Changing a minibinder against a flavin-dependent oxidoreductase

The target, an LLM class flavin-dependent oxidoreductase from Actinomycetes: MPPREGIERLEETVTILKRMWTEKEFDFEGRYYTLKGNRNEPKPVQPSGPPLLIGGWGNRTLRLVAEHADIWNIPGPPHNQIDYITERSRVLDEHCAAIGRDPSEISRSVQVVISYDTIEATRRQVLELVHAGLDHIVLSLPRGYPQGVAQWLTDEIIKPVRAELPDA

The starting binder, 64 residues long: DADGLSFYVTLDDPDDGEPVPFYRLDDATASATKVASPAQRVRTDDGDEVFLSVKTPDPSARLS

Predicted starting complex, target first:
Amino acid sequence: MPPREGIERLEETVTILKRMWTEKEFDFEGRYYTLKGNRNEPKPVQPSGPPLLIGGWGNRTLRLVAEHADIWNIPGPPHNQIDYITERSRVLDEHCAAIGRDPSEISRSVQVVISYDTIEATRRQVLELVHAGLDHIVLSLPRGYPQGVAQWLTDEIIKPVRAELPDA
Amino acid sequence: DADGLSFYVTLDDPDDGEPVPFYRLDDATASATKVASPAQRVRTDDGDEVFLSVKTPDPSARLS
């Protein structure tokens, strides 16, 4: 799929989803998708629909995040280094300003890839990100994750990281 | 959560065209429950891989 077409399709998908959450029935005729008499029930409890997450780092991605997202997911390595996140956040803030959106409406989420052999290094990276102000942490699991991984992540990363916070 | 910090889990290398699974990790119960619905992935001309996900919880779907 050509990259320009992919982004345009994604924008139509976002538009359709938001209308499905708020409108009883609607027609949609876009460049790529056509819906006639579309209905979606039950409606979300939240007035604007469920939270929408858009992940990526590029300039076009950050425009979509500013326009549509509740959560910006920062990809894993190499894009999750603090200096890079800071620079990309400035670009996102600029897009928000251009459309009059308060950038604090967007949660800043970051992916960290789990290292099963060196979990202590992963824990340290998470702590650094939390100290830099990231409050939505996504732990990416490489293939081969062990059974009971939720407990393992809790014990090895989450509880130790929370214990390091000043007002826990 | 109480300290404003929340944790999620995803798979690092999903198959092409597959939904990107996201799970909310509740460290009080040490459980991870699916919270994502269909993801769309596209590549941009500047080399980014953009994905879209919607949080629609499915408490019956758990990551073991």
């Amino acid at each position: 799929m050509p990259p320009r077409e992919g982004i345009e399709r994604l924008e139509e998908t976002v538009t359709i989803l938001k209308r499905m959450w708020t409108e009883k029935e609607f027609d949609f005729e876009g460049r790529y998708y056509t819906l006639k008499g579309n209905r979606n029930e039950p409606k979300p409890v939240q007035p604007s629909g469920p939270p929408l997450l858009i992940g990526g780092w590029g300039n076009r991605t950050l425009r979509l995040v500013a326009e549509h997202a509740d959560i910006w997911n920062i990809p894993g390595p190499p894009h999750n280094q603090i200096d890079y996140i800071t620079e990309r956040s400035r670009v996102l803030d600029e897009h928000c300003a251009a459309i009059g959106r308060d950038p604090s409406e967007i949660s800043r989420s970051v992916q960290v890839v789990i290292s099963y052999d060196t979990i202590e290094a992963t824990r340290r990276q998470v702590l650094e990100l939390v100290h830099a102000g990231l409050d939505h942490i996504v732990l990416s699991l490489p293939r081969g994750y062990p059974q009971g991984v939720a407990q393992w992540l809790t014990d090895e990363i989450i509880k130790p990281v929370r214990a390091e916070l000043p007002d826990a | 959560d109480a300290d404003g910090l929340s944790f999620y889990v995803t798979l690092d290398d999903p198959d092409d065209g597959e939904p990107v699974p996201f799970y909310r990790l509740d460290d009080a119960t040490a459980s991870a429950t699916k919270v994502a619905s269909p993801a769309q992935r596209v590549r941009t001309d500047d080399g980014d891989e953009v994905f879209l996900s919607v949080k629609t919880p499915d408490p019956s779907a758990r990551l073991s």

The site includes two target strands, around L53 and I137, which pair with the binder's fourth and first strands. Nearby target helices present hydrophobic residues such as L10 and I158, along with the charged R162. All structures and binding outcomes here are predictions, with no experimental measurements behind them. Each round is compared with the reference, the best design so far, which stays unless replaced.

Q: Binder S6, in the first strand, makes backbone hydrogen bonds with target D135 and I137. Is S6E predicted to bind more strongly or more weakly?

A: Neither; about equally. E6 keeps both bonds, which need no particular side chain.

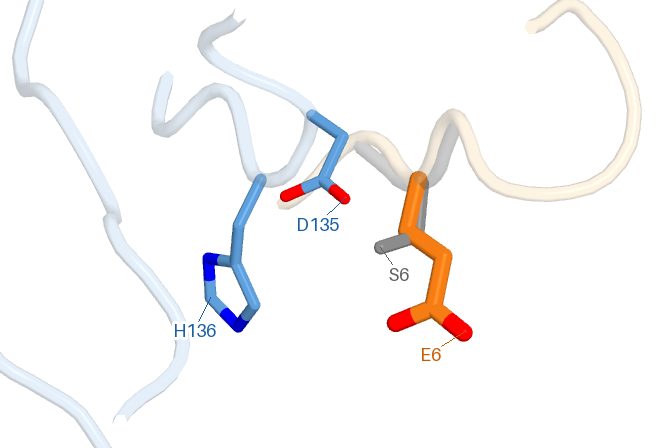
S6E beside target D135 and H136, with the old side chain gray, the new one orange and target residues blue. Dashes in these pictures mark polar contacts in a single prediction; the text goes by what most predictions agree on, which may be fewer bonds.

Q: Binder G4 grazes target D135, D27 touches target T154 and I158 and forms a salt bridge with R162, Q40 hydrogen-bonds to target T13, and D45 touches target P3. Would G4N, D27F, Q40L and D45E together leave predicted binding unaffected?

A: No, it drops. N4 rests on target D135, L40 trades its hydrogen bond for packing, and E45 pairs with target R4. However, target R162 loses its salt bridges to binder positions 3 and 27, which may outweigh the gains.

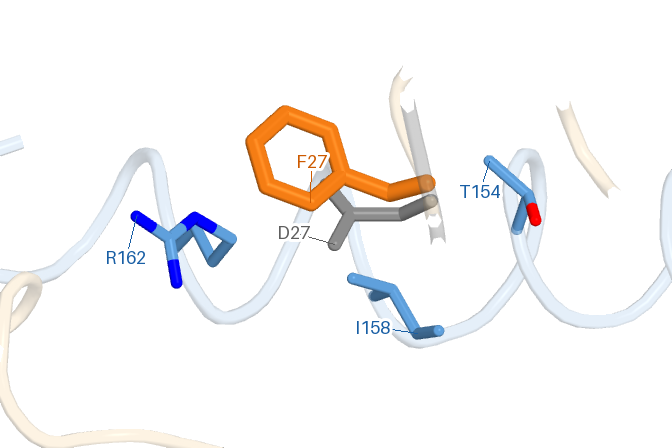
D27F with target T154, I158 and R162.

Q: Binder F7 nestles among target V126, I137, L139, I158, V161 and R162, while binder L52 lies against target L10, V14 and L52. Should the pair F7L and L52I be avoided?

A: Yes, predicted binding drops. I52 swaps target L52 for I54, and L7 reaches only target I137 and I158. An underfilled pocket is the likelier cause, though this round cannot separate the changes.

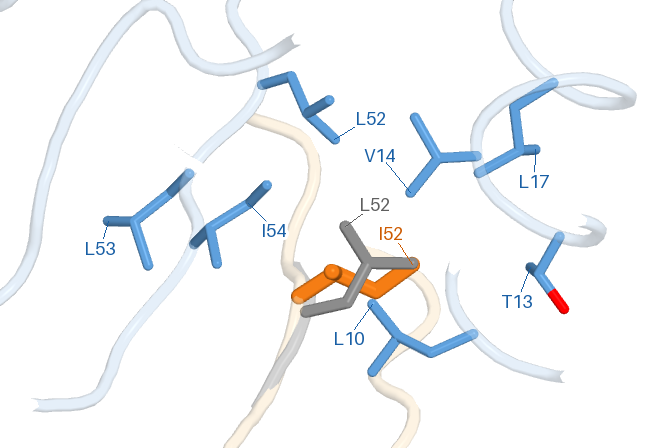
L52I with target L10, V14, L52 and I54.

Q: Binder Q40, in the third strand, hydrogen-bonds to target T13. Does Q40E reduce predicted affinity?

A: No, it seems steady. The similarly shaped glutamate can still accept that bond, and it also touches target L10.

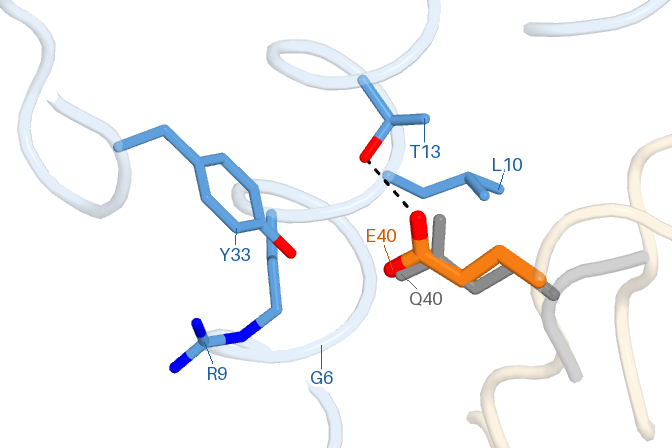
Q40E with target L10 and T13.

Q: Binder F7 occupies the pocket by target I137 and I158, and binder D48 lies along target G56 to G58, hydrogen-bonding to W57, G58 and T61. With F7H and D48N, is predicted binding stronger or weaker?

A: Far weaker. The model cannot place this binder reliably, so its contacts are unknown. Polar histidine may suit the oily pocket poorly, and asparagine may be a poorer hydrogen-bond acceptor than aspartate.

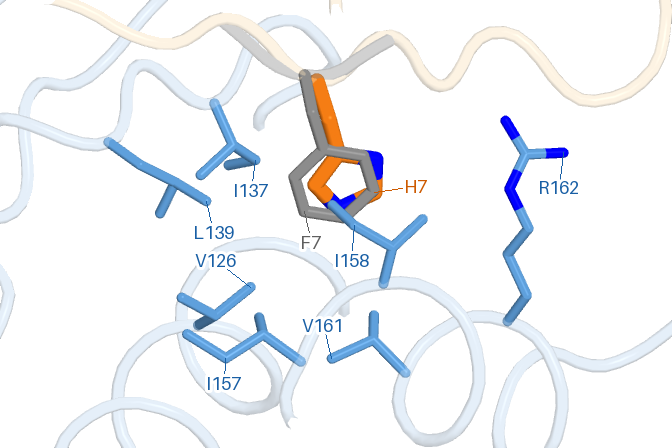
F7H with target V126, I137, L139 and I158.

Q: Binder S6 pairs with the backbone of target D135 and I137. Is it true that S6N leaves predicted binding unaffected?

A: Yes, essentially. Asparagine preserves the pairing, again suggesting that the backbone does the work.

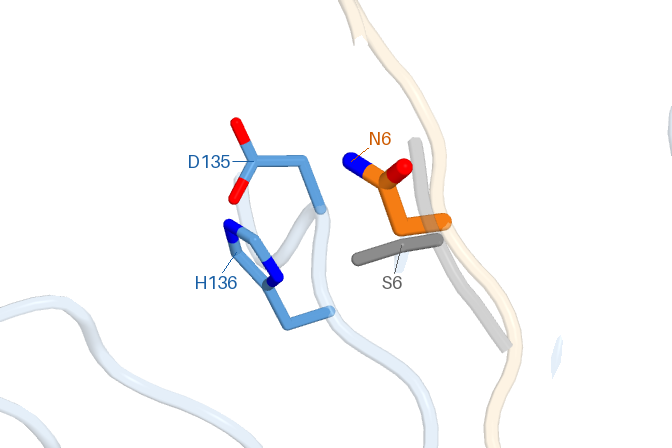
S6N with target D135 and H136.

Q: Binder L25 rests on target L153 and I158, and binder D48 hydrogen-bonds to target W57, G58 and T61. Should L25I with D48E be avoided?

A: No, the pair boosts predicted binding and enters the reference. I25 keeps both partners, while E48 still bonds to target T61 and the W57 and G58 backbone, with less packing. The contacts do not explain the gain, and neither change is tested alone.

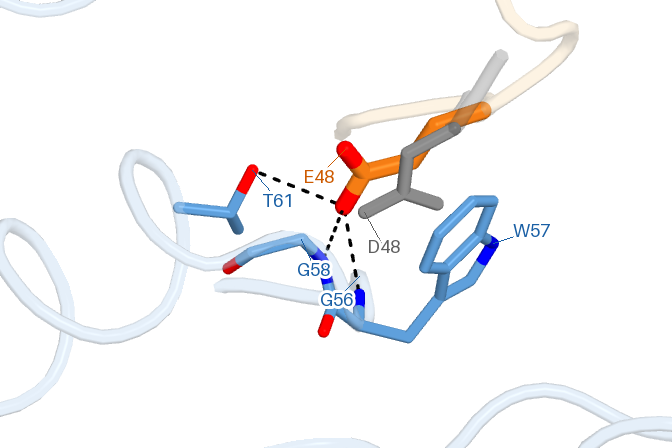
D48E with target G56, W57, G58 and T61.

Q: Binder L11, ending the first strand, sits against target L141 and Y145. Does L11W lower predicted affinity?

A: No, it holds steady. Tryptophan meets the same residues, so the extra bulk apparently fits without adding much.

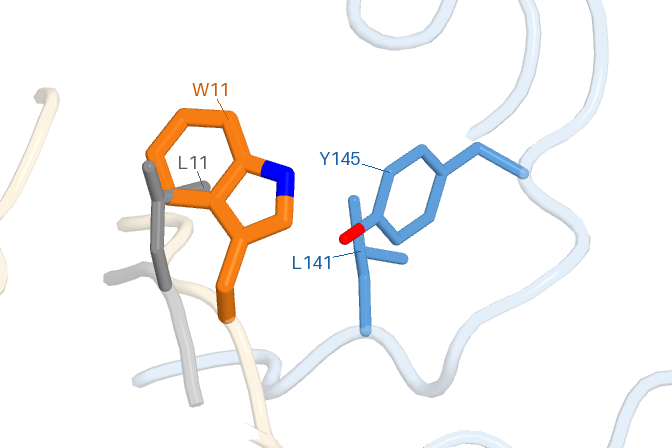
L11W with target L141 and Y145.

Q: Binder A30 touches target Q151, D46 brushes target W57, K55 packs and backbone-pairs with target P51, and L63 touches target V149. Do A30G, D46R, K55M and L63I make predicted binding stronger or weaker?

A: Neither. G30 gains a backbone bond to target Q151 and M55 adds target L53 and I71, while R46 and I63 make little contact. These shifts may cancel, or may each matter little.

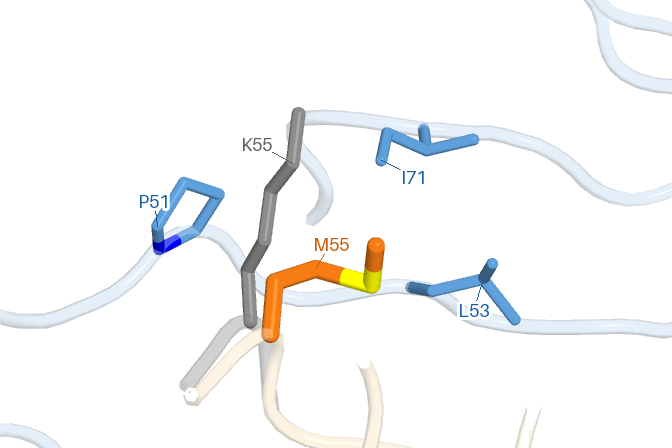
K55M with target P51, L53 and I71.

Q: In the current reference, binder F7 contacts target V126, I137, I158, V161 and R162. Would F7M leave predicted binding unaffected?

A: No, it falls. M7 touches target I137, L139 and I158 but misses V126, V161 and R162. A flexible hydrophobic chain probably fills this space less well than a broad ring.

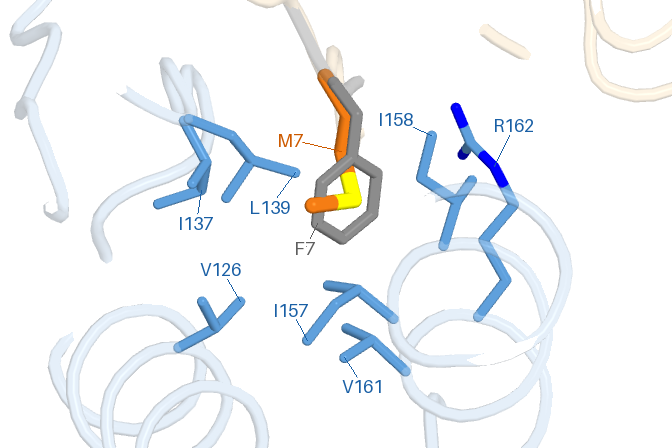
F7M with target V126, I137, I158 and V161.

Q: Binder D12, in a loop, touches target S140 and P142 and makes a backbone bond with target L141. Should D12L be avoided?

A: No, it improves predicted binding and joins the reference. L12 retains those contacts and adds packing against target V113 and L141. This largely nonpolar spot likely prefers an uncharged side chain, which is easier to shield from water.

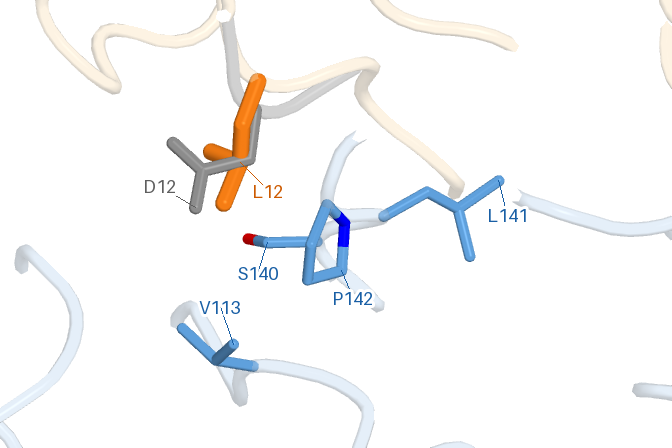
D12L with target V113, S140, L141 and P142.

Q: Binder F7 now reaches target V126, I137, L139, I158, V161 and R162. Does F7L alone reduce predicted affinity?

A: Yes, by a large margin. L7 loses target V126, L139 and V161. Leucine is hydrophobic too, so size and shape probably account for the loss.

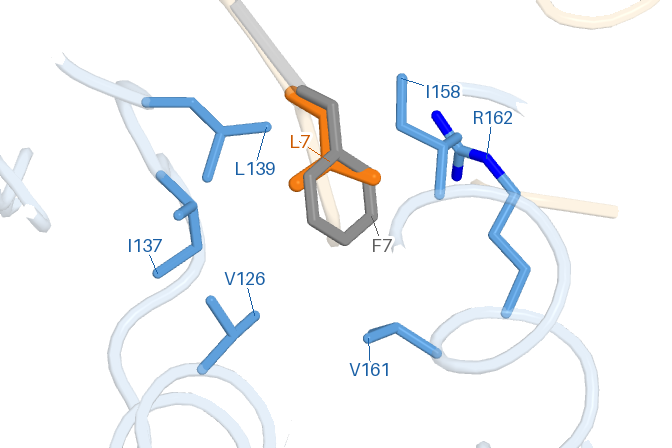
F7L with target V126, I137, L139, I158 and V161.

Q: Binder K55, in the fourth strand, touches target P51 and I71 and pairs with the P51 backbone. Is predicted binding stronger or weaker with K55F?

A: About equal. The ring keeps those contacts and adds target L53, with no clear benefit.

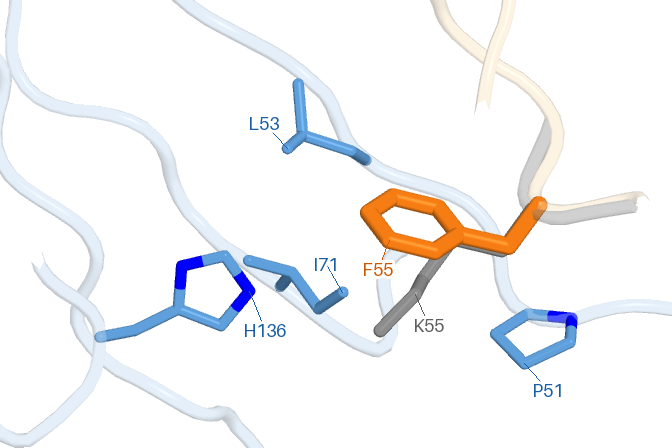
K55F with target P51, L53 and I71.

Q: Binder L12 touches target V113 and S140 to P142, and D27 touches target T154 and I158 and pairs with R162. Binder F51 lies on target L53, G55 and N73, and K55 on target P51 and I71. Would L12A, D27E, F51Y and K55F leave predicted binding unaffected?

A: No, it rises, and all four enter the reference. Y51 keeps its packing while its hydroxyl hydrogen-bonds to target N73 and Q111, a plausible but unisolated source of the gain. A12 loses target V113 but stays nonpolar, E27 preserves the salt bridge, and F55 again adds target L53.

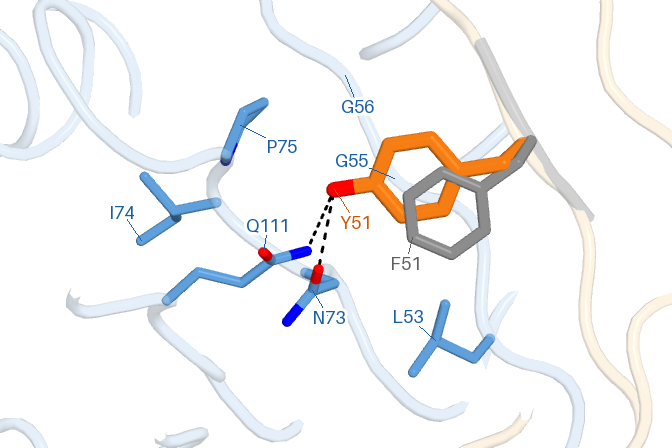
F51Y with target L53, G55, N73 and Q111.

Q: Binder S6 pairs with target D135 and I137, G17 has no lasting partner, Q40 now hydrogen-bonds to target T13 and Y33, and E49 skims target G55 and G56. Should S6R, G17D, Q40L and E49L be avoided?

A: Not necessarily; together they are predicted to be neutral. R6 adds target H136, while D17 and L49 remain largely uninvolved. L40 exchanges its hydrogen bonds for packing on target R9 and L10, suggesting those bonds are dispensable.

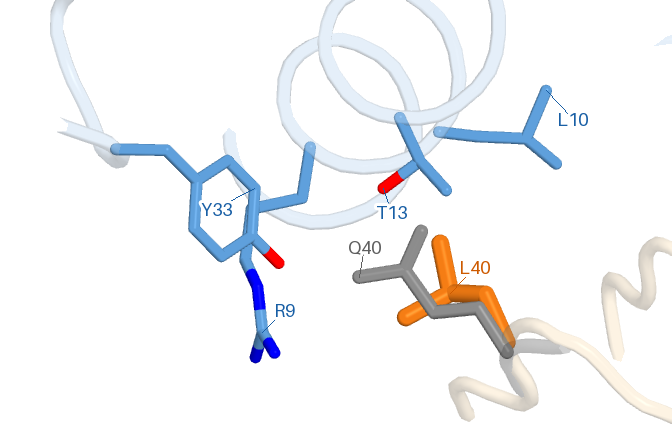
Q40L with target R9, L10, T13 and Y33.

Q: Binder V54 sits against target W21, P50 and L52, and binder L63 against target V149. Do V54I and L63V reduce predicted affinity?

A: Yes, it seems to decrease. I54 exchanges target L52 for L17, and V63 loses target V149. That last contact also disappears in neutral rounds, so crowding by the larger I54 is a possible, unconfirmed cause.

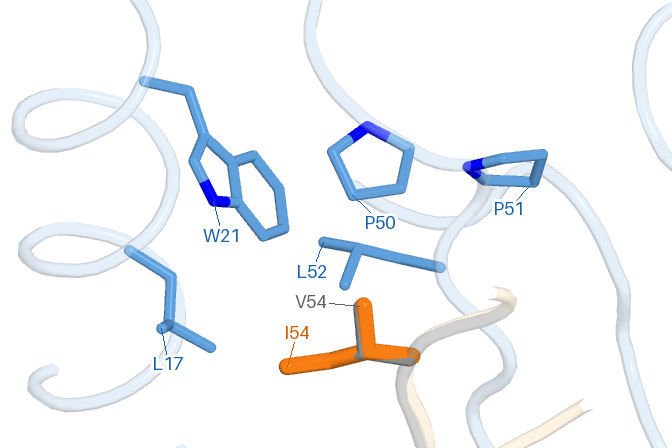
V54I with target L17, W21, P50 and L52.

The best design comes from round 14 and is predicted to bind far better than the start, with a confidently modelled interface. It carries D12A, L25I, D27E, D48E, F51Y and K55F.

Its sequence: DADGLSFYVTLADPDDGEPVPFYRIDEATASATKVASPAQRVRTDDGEEVYLSVFTPDPSARLS

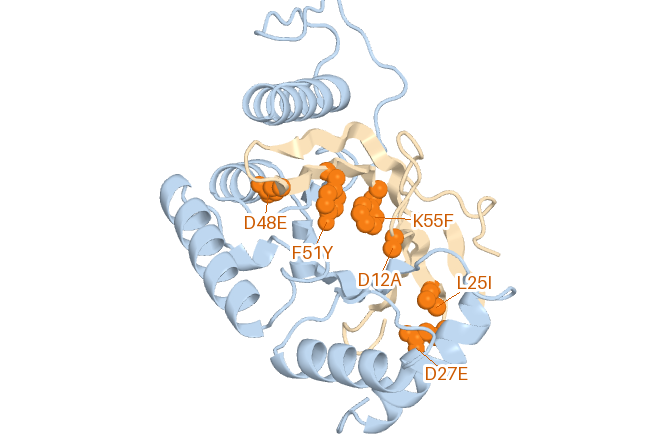
The final complex, with the target pale blue, the binder pale orange and side chains that differ from the start as orange spheres.

For this target, the predictions favor two binder strands paired with its backbone, with phenylalanine at binder position 7 in the pocket by target V126, I137 and I158. They favor an uncharged, nonpolar residue at binder position 12. Evidence from combined changes supports isoleucine at binder position 25, an acid at 27 facing target R162, glutamate at 48 by target W57, and tyrosine at 51 reaching target N73 and Q111.

Binder positions 6, 11, 40 and 55 tolerate the alternatives tried. The predictions argue most clearly against replacing binder F7 with leucine or methionine. More tentatively, they discourage the F7H and D48N pair, losing the acid at 27, and enlarging binder V54.